A nanobody against a DUF3108 domain-containing protein from Hymenobacter

The target is a DUF3108 domain-containing protein from Hymenobacter, and the sequence used may be one domain of it: MNRFLTFALPRPALLLGGALLALTSCSTTSRISMQVPAQLSAAAPLPVTGKQGFRHSYQFGEFATAQVKQGWFSTAAWSWGNAAGGWLPAPVWFDQTRARQKSSFTMQPVGGTAWEAQCAFFAHSDDLRLSPTPNSNVGVTLFSEELYSSIIKAPNQPTWQLILESKNQLGDRPQFARGTLSNGDSVLQVRPIAQLLRRDGRPMTLPFGVPVGYEFARPDGSVVAAVELMGRGRVWVAPTLTPAVKGPVAAALTAMLIHQQRM
The starting binder is a nanobody, numbered here sequentially along the chain: QVQLVESGGGLVQAGGSLRLSCAASGIISRIYIMGWYRQAPGKERELVAGINTVTGIRYYADSVKGRFTISRDNAKNTVYLQMNSLKPEDTAVYYCAALDRYTLDFDYWGQGTQVTVSS

In silico complex, binder last:
């Protein structure tokens, strides 16, 4: 990511960052998009549509949601402190942060099987922090994890589960969430996509390698679906998927969109 | 909407330390990454450090690794930049910035705080 992401900096940067004057982006030459896996590059993308805001819905291709319910995105943070003295010369704090959210929806193709999804997000981190004076702060994250799970069911169909997880410990190379979509017999690997393409075709990434989407791949490496999570989103689905697999895949793609667009 | 307020800048001798703070308010759930950019006179703005507000994953520019530490206090929605072993080339206006989860762009910026390191 180029540090020159900051826009025409000699101009008032507040205008580019200010919501009132920058109601629309002024730059039309920096359009970017997720790099689509090669196995899906010939498939037409399915734009995600539907209502936005409080009573949002998701539609792409033949699939549409019903009864999207999204619970509070709740966070809690608390600290345990130790006064200076004893073993350590300065106050030491152990900070814990947790986040949780539940959601559910029904995903159904026109005239086809309705798939019900129950989704849960959990995140937890432990930090060690020293604040020896009001004007200093040193801290590290000792452990962090996030888990996103969706149970996807339909009558007379195997139950599918989407699991996305990351765990990071002090000293590890940081990783973003990844996982599987499976029903016990079949499995798809769910892997982050961080690569973007500029309009001119040159590659780029967001700061820190933040994922912009995910791909779904069979164990042999073939990619059968992908989702772009930027803005409203776009979806790719391989035409070779059977309806029995395409339904759960569409539900999983939707679960990931709902998760990304939390309130 | 999200508002970011920086504090903690100032004048310091080379080799000294400063702590910058950035408090976020508004719709905090929209924030994916909080971080710090800096801009020296006549130079382009550069990303210095960032932290994922949920996982605590941290990133640093090569020029500050080992000297600067980003940390957080999520109970206060605040991120800190501890700047140690400061050099004259660290002199810049430092901006807090936040990446929006939906747009995946740094949409939120503070007003900036001056850091001056005298030789």
């Amino acid at each position: 990511m180029n540090r020159f992401l900051t826009f025409a900096l000699p101009r008032p940067a507040l205008l580019l960052g200010g919501a009132l004057l920058a109601l629309t982006s002024c730059s039309t030459t920096s359009r970017i998009s997720m790099q689509v896996p090669a196995q899906l590059s010939a498939a037409a993308p399915l734009p995600v549509t539907g209502k936005q805001g409080f009573r949002h819905s998701y539609q792409f291709g033949e699939f549409a949601t019903a009864q999207v319910k999204q619970g509070w995105f709740s966070t809690a943070a608390w600290s345990w402190g130790n006064a200076a003295g004893g073993w350590l010369p300065a106050p030491v704090w152990f900070d814990q942060t947790r986040a949780r959210q539940k959601s559910s929806f029904t995903m159904q193709p026109v005239g086809g099987t309705a798939w019900e999804a129950q989704c849960a997000f959990f995140a937890h981190s432990d930090d060690l922090r020293l604040s020896p004076t009001p004007n200093s702060n040193v801290g590290v994250t000792l452990f962090s994890e996030e888990l996103y799970s969706s149970i996807i069911k339909a009558p007379n169909q195997p139950t599918w589960q989407l699991i996305l997880e990351s765990k990071n410990q002090l000293g590890d190379r940081p990783q973003f969430a990844r996982g599987t979509l499976s029903n016990g017999d079949s499995v798809l690997q769910v892997r982050p996509i961080a690569q973007l393409l500029r309009r001119d075709g040159r590659p780029m990434t967001l700061p820190f390698g933040v994922p912009v989407g995910y791909e779904f791949a069979r164990p042999d490496g073939s990619v059968v679906a992908a989702v772009e999570l930027m803005g409203r989103g776009r979806v790719w689905v391989a035409p070779t998927l059977t309806p029995a697999v395409k339904g759960p895949v569409a539900a999983a793609l939707t679960a990931m969109l709902i998760h990304q667009q939390r309130m | 909407q999200v508002q970011l307020v920086e504090s903690g800048g100032g004048l310091v001798q080379a080799g000294g330390s400063l702590r910058l703070s950035c408090a976020a308010s508004g719709i905090i759930s929209r924030i994916y990454i909080m971080g710090w950019y800096r801009q020296a006179p006549g130079k382009e703005r550069e990303l210095v450090a960032g932290i994922n507000t949920v996982t605590g994953i941290r990133y640093y520019a090569d020029s500050v690794k080992g000297r600067f530490t980003i940390s957080r206090d999520n109970a206060k929605n605040t991120v800190y930049l501890q700047m140690n072993s400061l050099k004259p080339e660290d002199t810049a206006v430092y901006y807090c910035a936040a990446l929006d989860r939906y747009t995946l762009d740094f949409d939120y910026w503070g007003q900036g705080t001056q850091v001056t390191v005298s030789s």
The structures and the outcomes below are all computed: modelled interfaces, not measured affinities, decide which design ranks above another.

Trial 1 makes two changes to the starting design, R58T in CDR2 and L104F in CDR3. The pair ranks better and becomes the baseline. The binder's R58 packs on the target's V140 and hydrogen-bonds to its T141; T58 gives that up and only grazes P174. In CDR3, L104 packs on the target's L206, V212 and M230. F104 keeps all three and adds V210, L229 and Q260. The larger aromatic side chain probably fills this greasy patch more fully, though the two changes are not tested apart.

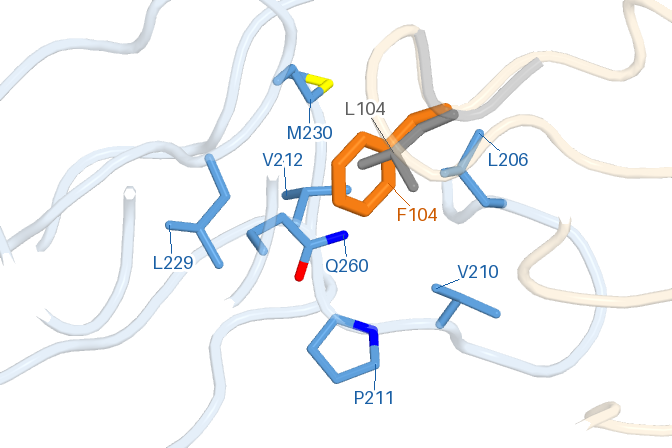
Close-up of L104F, with the old side chain in gray, the new one in orange and the target's residues, including L206, V212, L229 and M230, in blue. Throughout, dashed lines are the polar contacts of just the one model drawn; a bond that most other predictions lack is treated as absent in the text.

Trial 2 changes one CDR3 residue, R101K. It ranks far worse, so R101 stays. The arginine's backbone hydrogen-bonds to the target's Q260, while its side chain bonds to the backbone of Q260 and packs on R262, despite the like charge there. K101 keeps only the bond from its own backbone and packs on M263 instead. The binder also shifts, and R19, T55 and S71 lose contacts with the target's S136, S144 and G139 respectively. Since lysine is also positive, charge alone does not seem to be enough; arginine's larger, more versatile hydrogen-bonding group is the likelier asset.

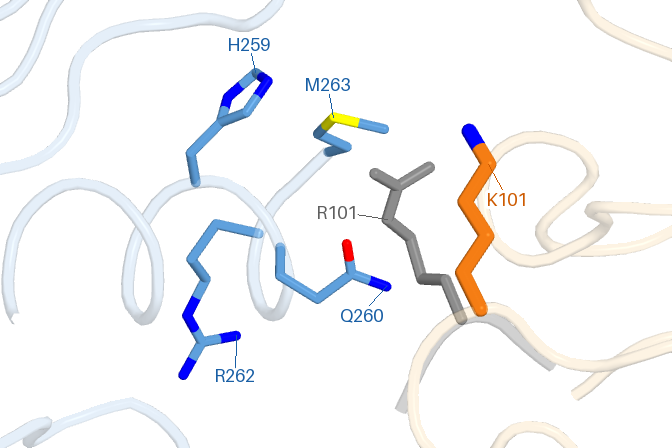
Close-up of R101K beside the target's H259, Q260, R262 and M263.

Trial 3 changes the neighboring CDR3 residue, Y102F. Predicted affinity is about level with the baseline, which is kept. Y102 forms a backbone-to-backbone hydrogen bond with the target's G231, packs on G231 and Q261, and uses its side chain to bond to the backbone of R232. F102 loses that last bond but keeps the rest and packs on R232 as well. The tyrosine's hydroxyl therefore seems to add little in the model.

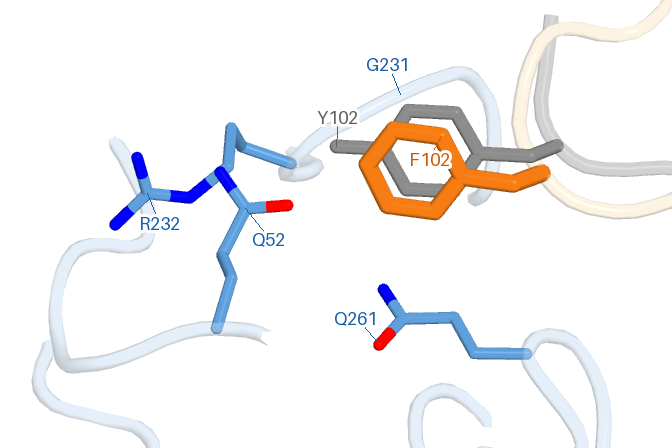
Close-up of Y102F beside the target's Q52, G231, R232 and Q261.

Trial 4 combines G50R and T58A in CDR2 with Y102E and D105Y in CDR3. The model makes this design far less likely to bind, and the baseline stands. In the baseline, G50 lightly touches the target's F208, T58 grazes P174, Y102 makes the contacts just described, and D105 has no lasting contact. With the four changes the model cannot settle on a placement, so there are no new contacts to compare. A bulky, charged arginine in place of a glycine beside F208 is one plausible source of trouble, but nothing here singles it out.

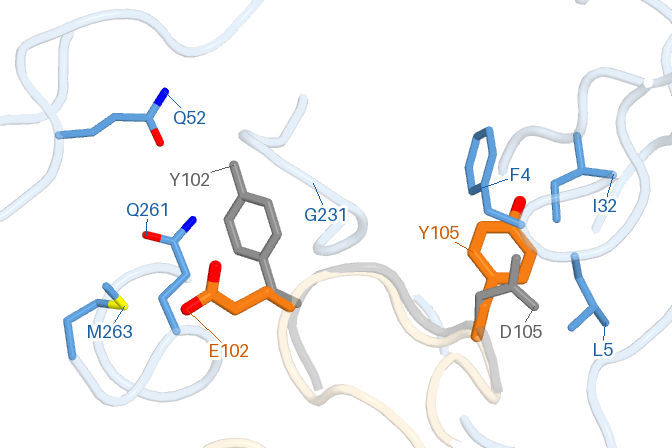
Close-up of Y102E and D105Y, with the variant laid onto the earlier design's pose and target residues including Q52, G231, Q261 and M263 drawn.

Trial 5 brings together T58Y and Y59F in CDR2 and R101D and F104L in CDR3. This set ranks far worse and is dropped. Before the changes, Y59 packs on the target's F176 and F208, R101 holds Q260 and lies against R262, and F104 covers the patch from L206 to M230. Afterwards the predicted complex has no dependable arrangement. Aspartate is shorter than arginine and leucine smaller than phenylalanine, so lost reach in CDR3 may contribute; the four effects cannot be separated.

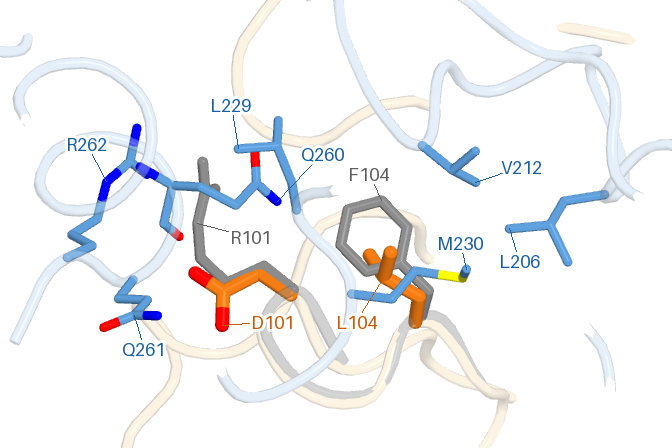
Close-up of F104L and R101D, with the variant laid onto the earlier design's pose and target residues including L206, M230, Q260 and R262 drawn.

Trial 6 tries S29P in CDR1, G56L and Y59F in CDR2, and F104Y in CDR3. The combination is predicted to bind much more weakly, and the baseline is unchanged. S29 and G56 lose their light touches on the target's R262 and T141. F59 still packs on F176 and F208 and adds P174. Y104, however, keeps only L206, V212 and M230, losing V210, L229 and Q260. The binder moves, and framework R72 loses both its hydrogen bond to S125 and its salt bridge with D127, while R19 loses S136. A polar hydroxyl may sit poorly in the greasy patch around position 104, although the other changes could share the blame.

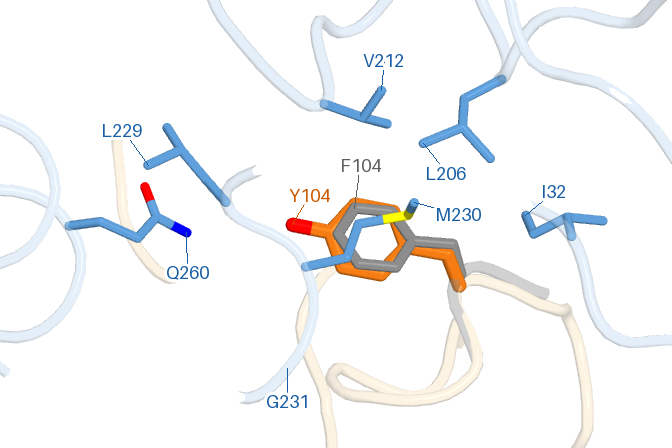
Close-up of F104Y, with the old binder laid onto the new pose and target residues including L206, V212, L229 and M230 drawn.

Trial 7 pairs S29K in CDR1 with Y59D in CDR2. It ranks far worse, leaving the baseline in place. K29 has no lasting contact with the target. D59 still packs on F208 but no longer on F176. The pose shifts, L47 comes away from F208, and R72 again loses S125 and D127. A negative charge is a poor match for two phenylalanines, which may explain part of the drop.

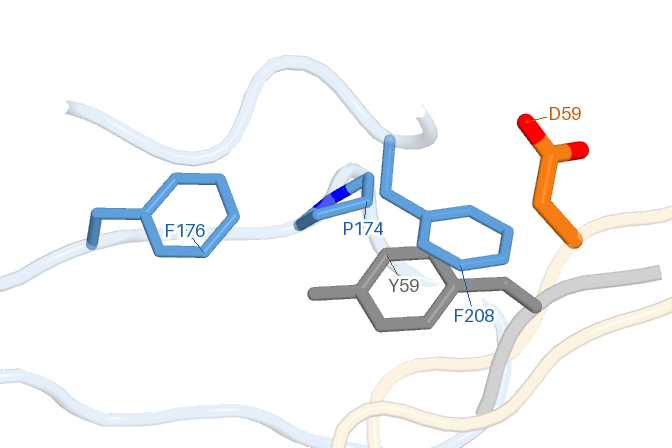
Close-up of Y59D beside the target's P174, F176 and F208.

Trial 8 joins G56S in CDR2 to Y102N in CDR3. Predicted affinity decreases, plainly but less drastically than in the trial before, and neither change is kept. S56 makes only light contact with the target's S125 and T141. N102 retains the backbone pairing with G231 but loses its packing on G231 and Q261 and its side-chain bond to R232's backbone. Elsewhere, V54 gains F73 and R101 gains packing on Q260, while T55's backbone loses its bond to S144, I57 loses P174, and R72 loses S125. Asparagine is probably too small to cover the surface that tyrosine covers.

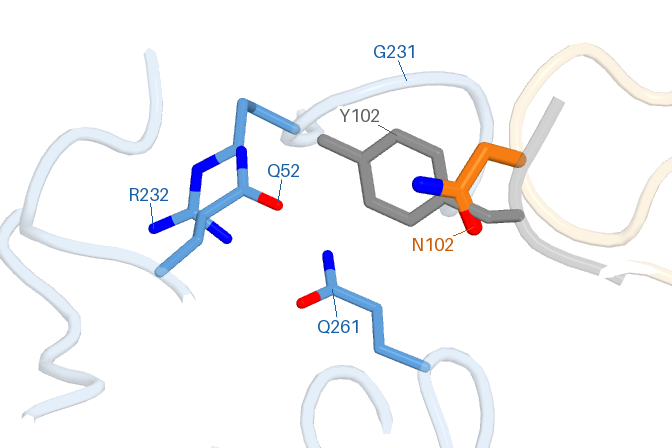
Close-up of Y102N beside the target's Q52, G231, R232 and Q261.

Trial 9 makes a single CDR2 change, V54L. It is predicted to bind more tightly and becomes the new baseline, so L54 joins T58 and F104. V54 brushes several target residues, F121, A123, S125, E146 and R262, without settling on any. L54 packs firmly on F121. R19 also gains a hydrogen bond to N137 and S29 gains F73, while F106 loses its packing on P207. The likely reason is simple: a larger hydrophobic side chain suits an aromatic neighbor.

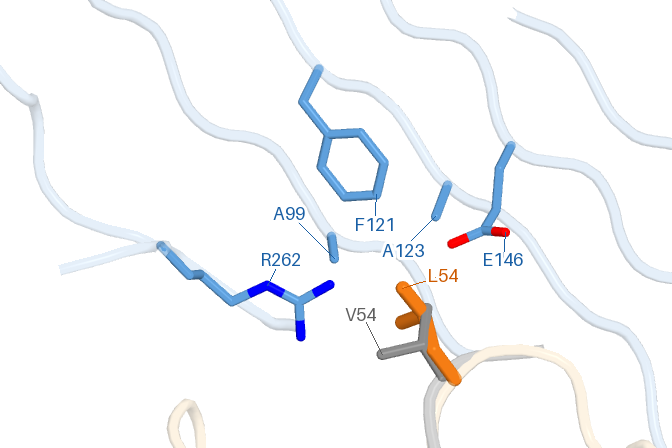
Close-up of V54L beside the target's A99, F121, A123, E146 and R262.

Trial 10 pairs T58L in CDR2 with F104L in CDR3. By the model, this version is far less likely to bind, and the baseline holds. T58 has no lasting contact to lose, whereas F104 packs on the target's L206, V212, L229, M230 and Q260. No reliable pose emerges for the variant. The smaller leucine may fill the patch less well, but the starting design also carried L104 and still had a modelled interface, so the contacts do not fully explain the collapse.

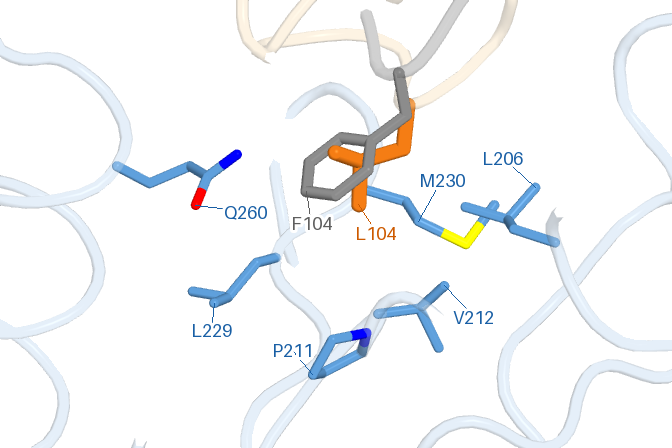
Close-up of F104L beside target residues including L206, V212, L229, M230 and Q260.

Trial 11 changes I57T in CDR2, on its own. It ranks about the same, and I57 remains in the baseline. I57 packs on the target's N168 and P174. T57 keeps N168, gives up P174 and gains a hydrogen bond to S144. The binder shifts so that L54 reaches F73, T55 packs on A123, and G56's backbone bonds to T141, while R19 loses its packing on N135, S136 and N137. The new polar contact seems to offset the lost hydrophobic one.

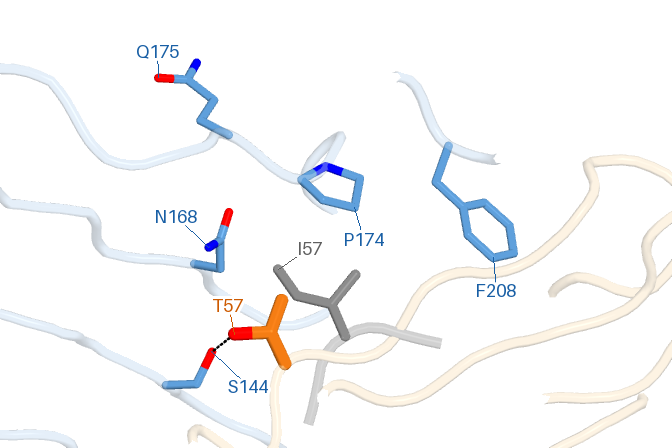
Close-up of I57T beside the target's S144, N168, P174, Q175 and F208.

Trial 12 combines S29L in CDR1, G56T and T58Q in CDR2, and Y102P in CDR3. The result ranks far worse and is set aside. In the baseline, S29 packs on the target's F73 and R262, G56 lightly touches T141, T58 is idle, and Y102 pairs with G231 through its backbone. None of these can be traced in the variant, whose placement is too uncertain to read. Proline is stiff and has one fewer backbone hydrogen-bonding group than other residues, so it may disturb the pairing with G231, but this is only one of four changes.

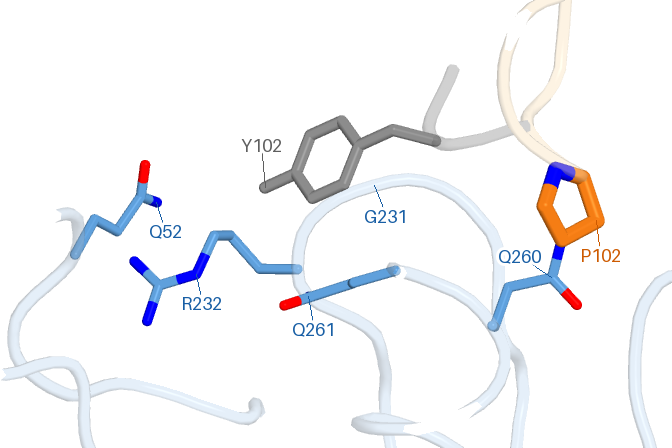
Close-up of Y102P, with the variant laid onto the earlier design's pose and the target's Q52, G231, R232, Q260 and Q261 drawn.

Trial 13 tests G50Y in CDR2 together with Y102T in CDR3. Predicted affinity falls sharply, and the baseline stays. G50 only skims the target's F208, and Y102 has its usual contacts with G231, R232 and Q261. The variant again has no trustworthy pose. Bulk at position 50 may be hard to accommodate, as G50R also suggests, but both times position 102 changes too.

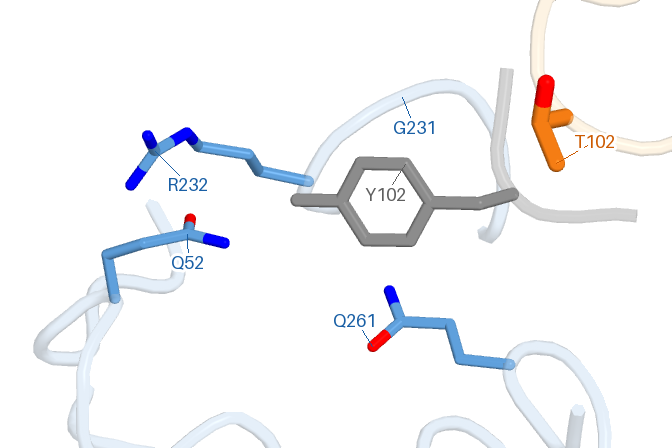
Close-up of Y102T beside the target's Q52, G231, R232 and Q261.

Trial 14 makes two CDR2 changes, L54H and I57S. The pair is predicted to bind far more weakly, so L54 and I57 remain. H54 packs on the target's F73 rather than F121. S57 gains a hydrogen bond to S144 but loses both N168 and P174. The shifted pose gives Y59 a contact with P174 and G56 a backbone bond to T141, while S29 loses F73 and R19 trades its bond to N137's side chain for one to that residue's backbone and loses N135. The more polar histidine may suit F121 less well than leucine, and serine, unlike threonine, does not keep the packing on N168.

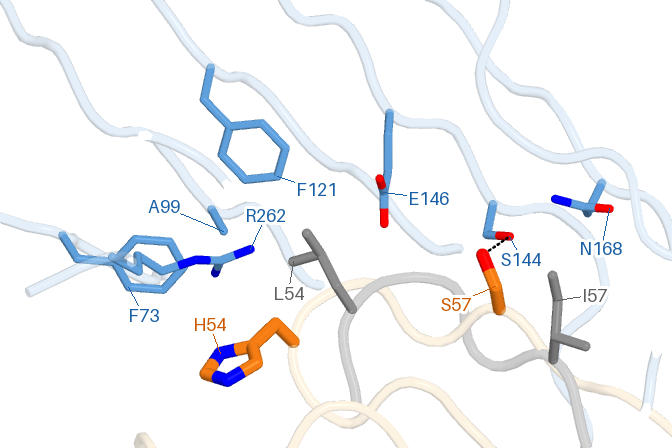
Close-up of L54H and I57S beside target residues including F73, F121, S144 and N168.

Trial 15 changes S29D and I33F in CDR1 and Y102F and F104E in CDR3. It ranks far worse, and nothing is carried forward. I33 packs on the target's F208 in the baseline, and F104 sits among L206, V212, L229 and M230. The model gives no clear placement for the variant. Y102F alone made no real difference, so suspicion falls on the other three; a negative charge amid F104's hydrophobic neighbors is an obvious candidate, though not an isolated one.

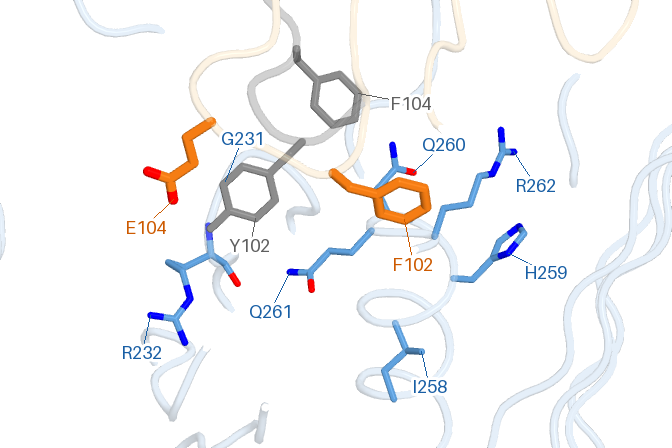
Close-up of F104E and Y102F, with the variant laid onto the earlier design's pose and target residues including G231, R232, Q260 and R262 drawn.

Trial 16 pairs S29G in CDR1 with Y102Q in CDR3. Its rank is essentially unchanged, and the baseline is retained. G29 only grazes the target's F73 and R262, where S29 packs on them. Q102 keeps the backbone pairing with G231 and the packing on G231 and Q261, but loses both contacts with R232. The binder's D73 gains packing on R129. Glutamine is longer than asparagine, which may be why it still covers G231 and Q261.

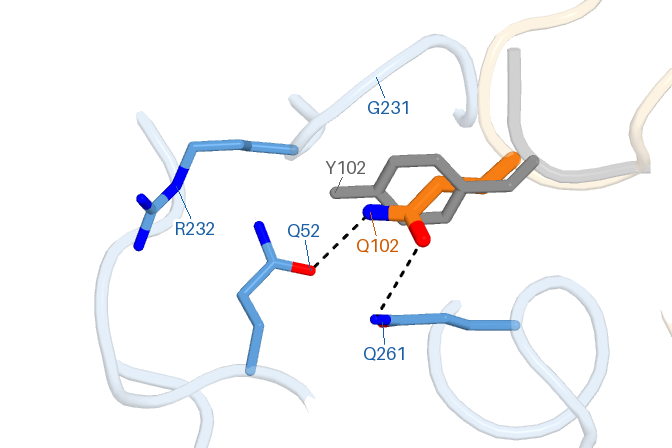
Close-up of Y102Q beside the target's Q52, G231, R232 and Q261.

Trial 17 combines I57T and Y59W in CDR2 with D105N and F106M in CDR3. It ranks better, and all four changes enter the baseline. T57 trades the target's P174 for a hydrogen bond to S144 and still packs on N168. W59 extends from F208 alone to P174, F176 and F208. N105, like D105, has no lasting contact, while M106 packs on P207, which F106 only skims. L54, T55 and G56 gain F73, A123 and a backbone bond to T141, as they did with I57T alone, and R19 loses N135, S136 and N137. Because I57T alone ranked level, the gain probably depends on the other changes, perhaps on tryptophan's broad aromatic surface, but they are not separated.

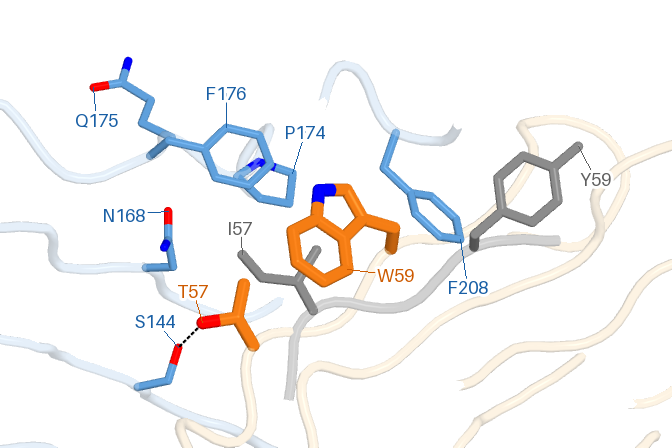
Close-up of I57T and Y59W beside the target's S144, N168, P174, Q175, F176 and F208.

The design from trial 17 is the overall best and ranks far better than the start. It carries V54L, I57T, R58T, Y59W, L104F, D105N and F106M: QVQLVESGGGLVQAGGSLRLSCAASGIISRIYIMGWYRQAPGKERELVAGINTLTGTTWYADSVKGRFTISRDNAKNTVYLQMNSLKPEDTAVYYCAALDRYTFNMDYWGQGTQVTVSS

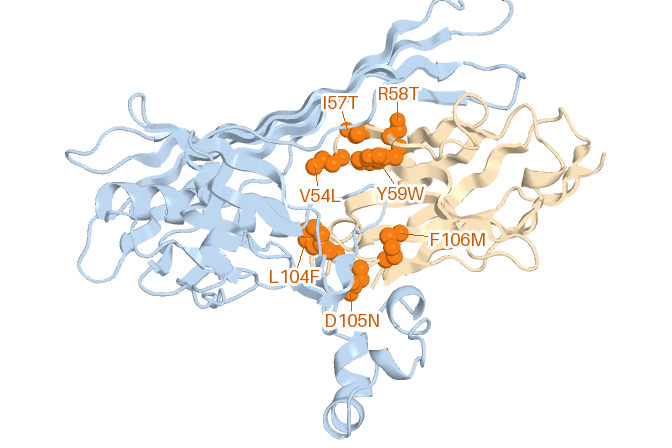
The whole final complex, with the target in pale blue, the binder in pale orange and the side chains that differ from the start as orange spheres.

What the predictions favor against this target is a broad hydrophobic contact held in place by a few hydrogen bonds. Position 104 looks central: phenylalanine suits the patch formed by the target's L206, V210, V212, L229 and M230, and every design that replaced it with leucine, tyrosine or glutamate ranked far worse, though always alongside other changes. Position 59 favors a large aromatic side chain against P174, F176 and F208; tryptophan is in the best design, and aspartate appears in a poor one. Position 54 favors leucine against F121, the clearest gain from a single change.

Position 101 calls for arginine, to hold Q260 and lie along R262; even lysine is a costly substitute. Position 102 is more forgiving. Its backbone pairing with G231 persists in every variant with a readable pose, and phenylalanine is tolerated alone, as is glutamine alongside S29G, while the shorter asparagine appears in a weaker design. Position 57 accepts isoleucine or threonine, both of which pack on N168.

The things to avoid are charge or added polarity in the hydrophobic patches, and probably bulk at G50, although that was never tested alone. Changes at S29, G56 and T58 were also always made in company, so the predictions leave their individual preferences open.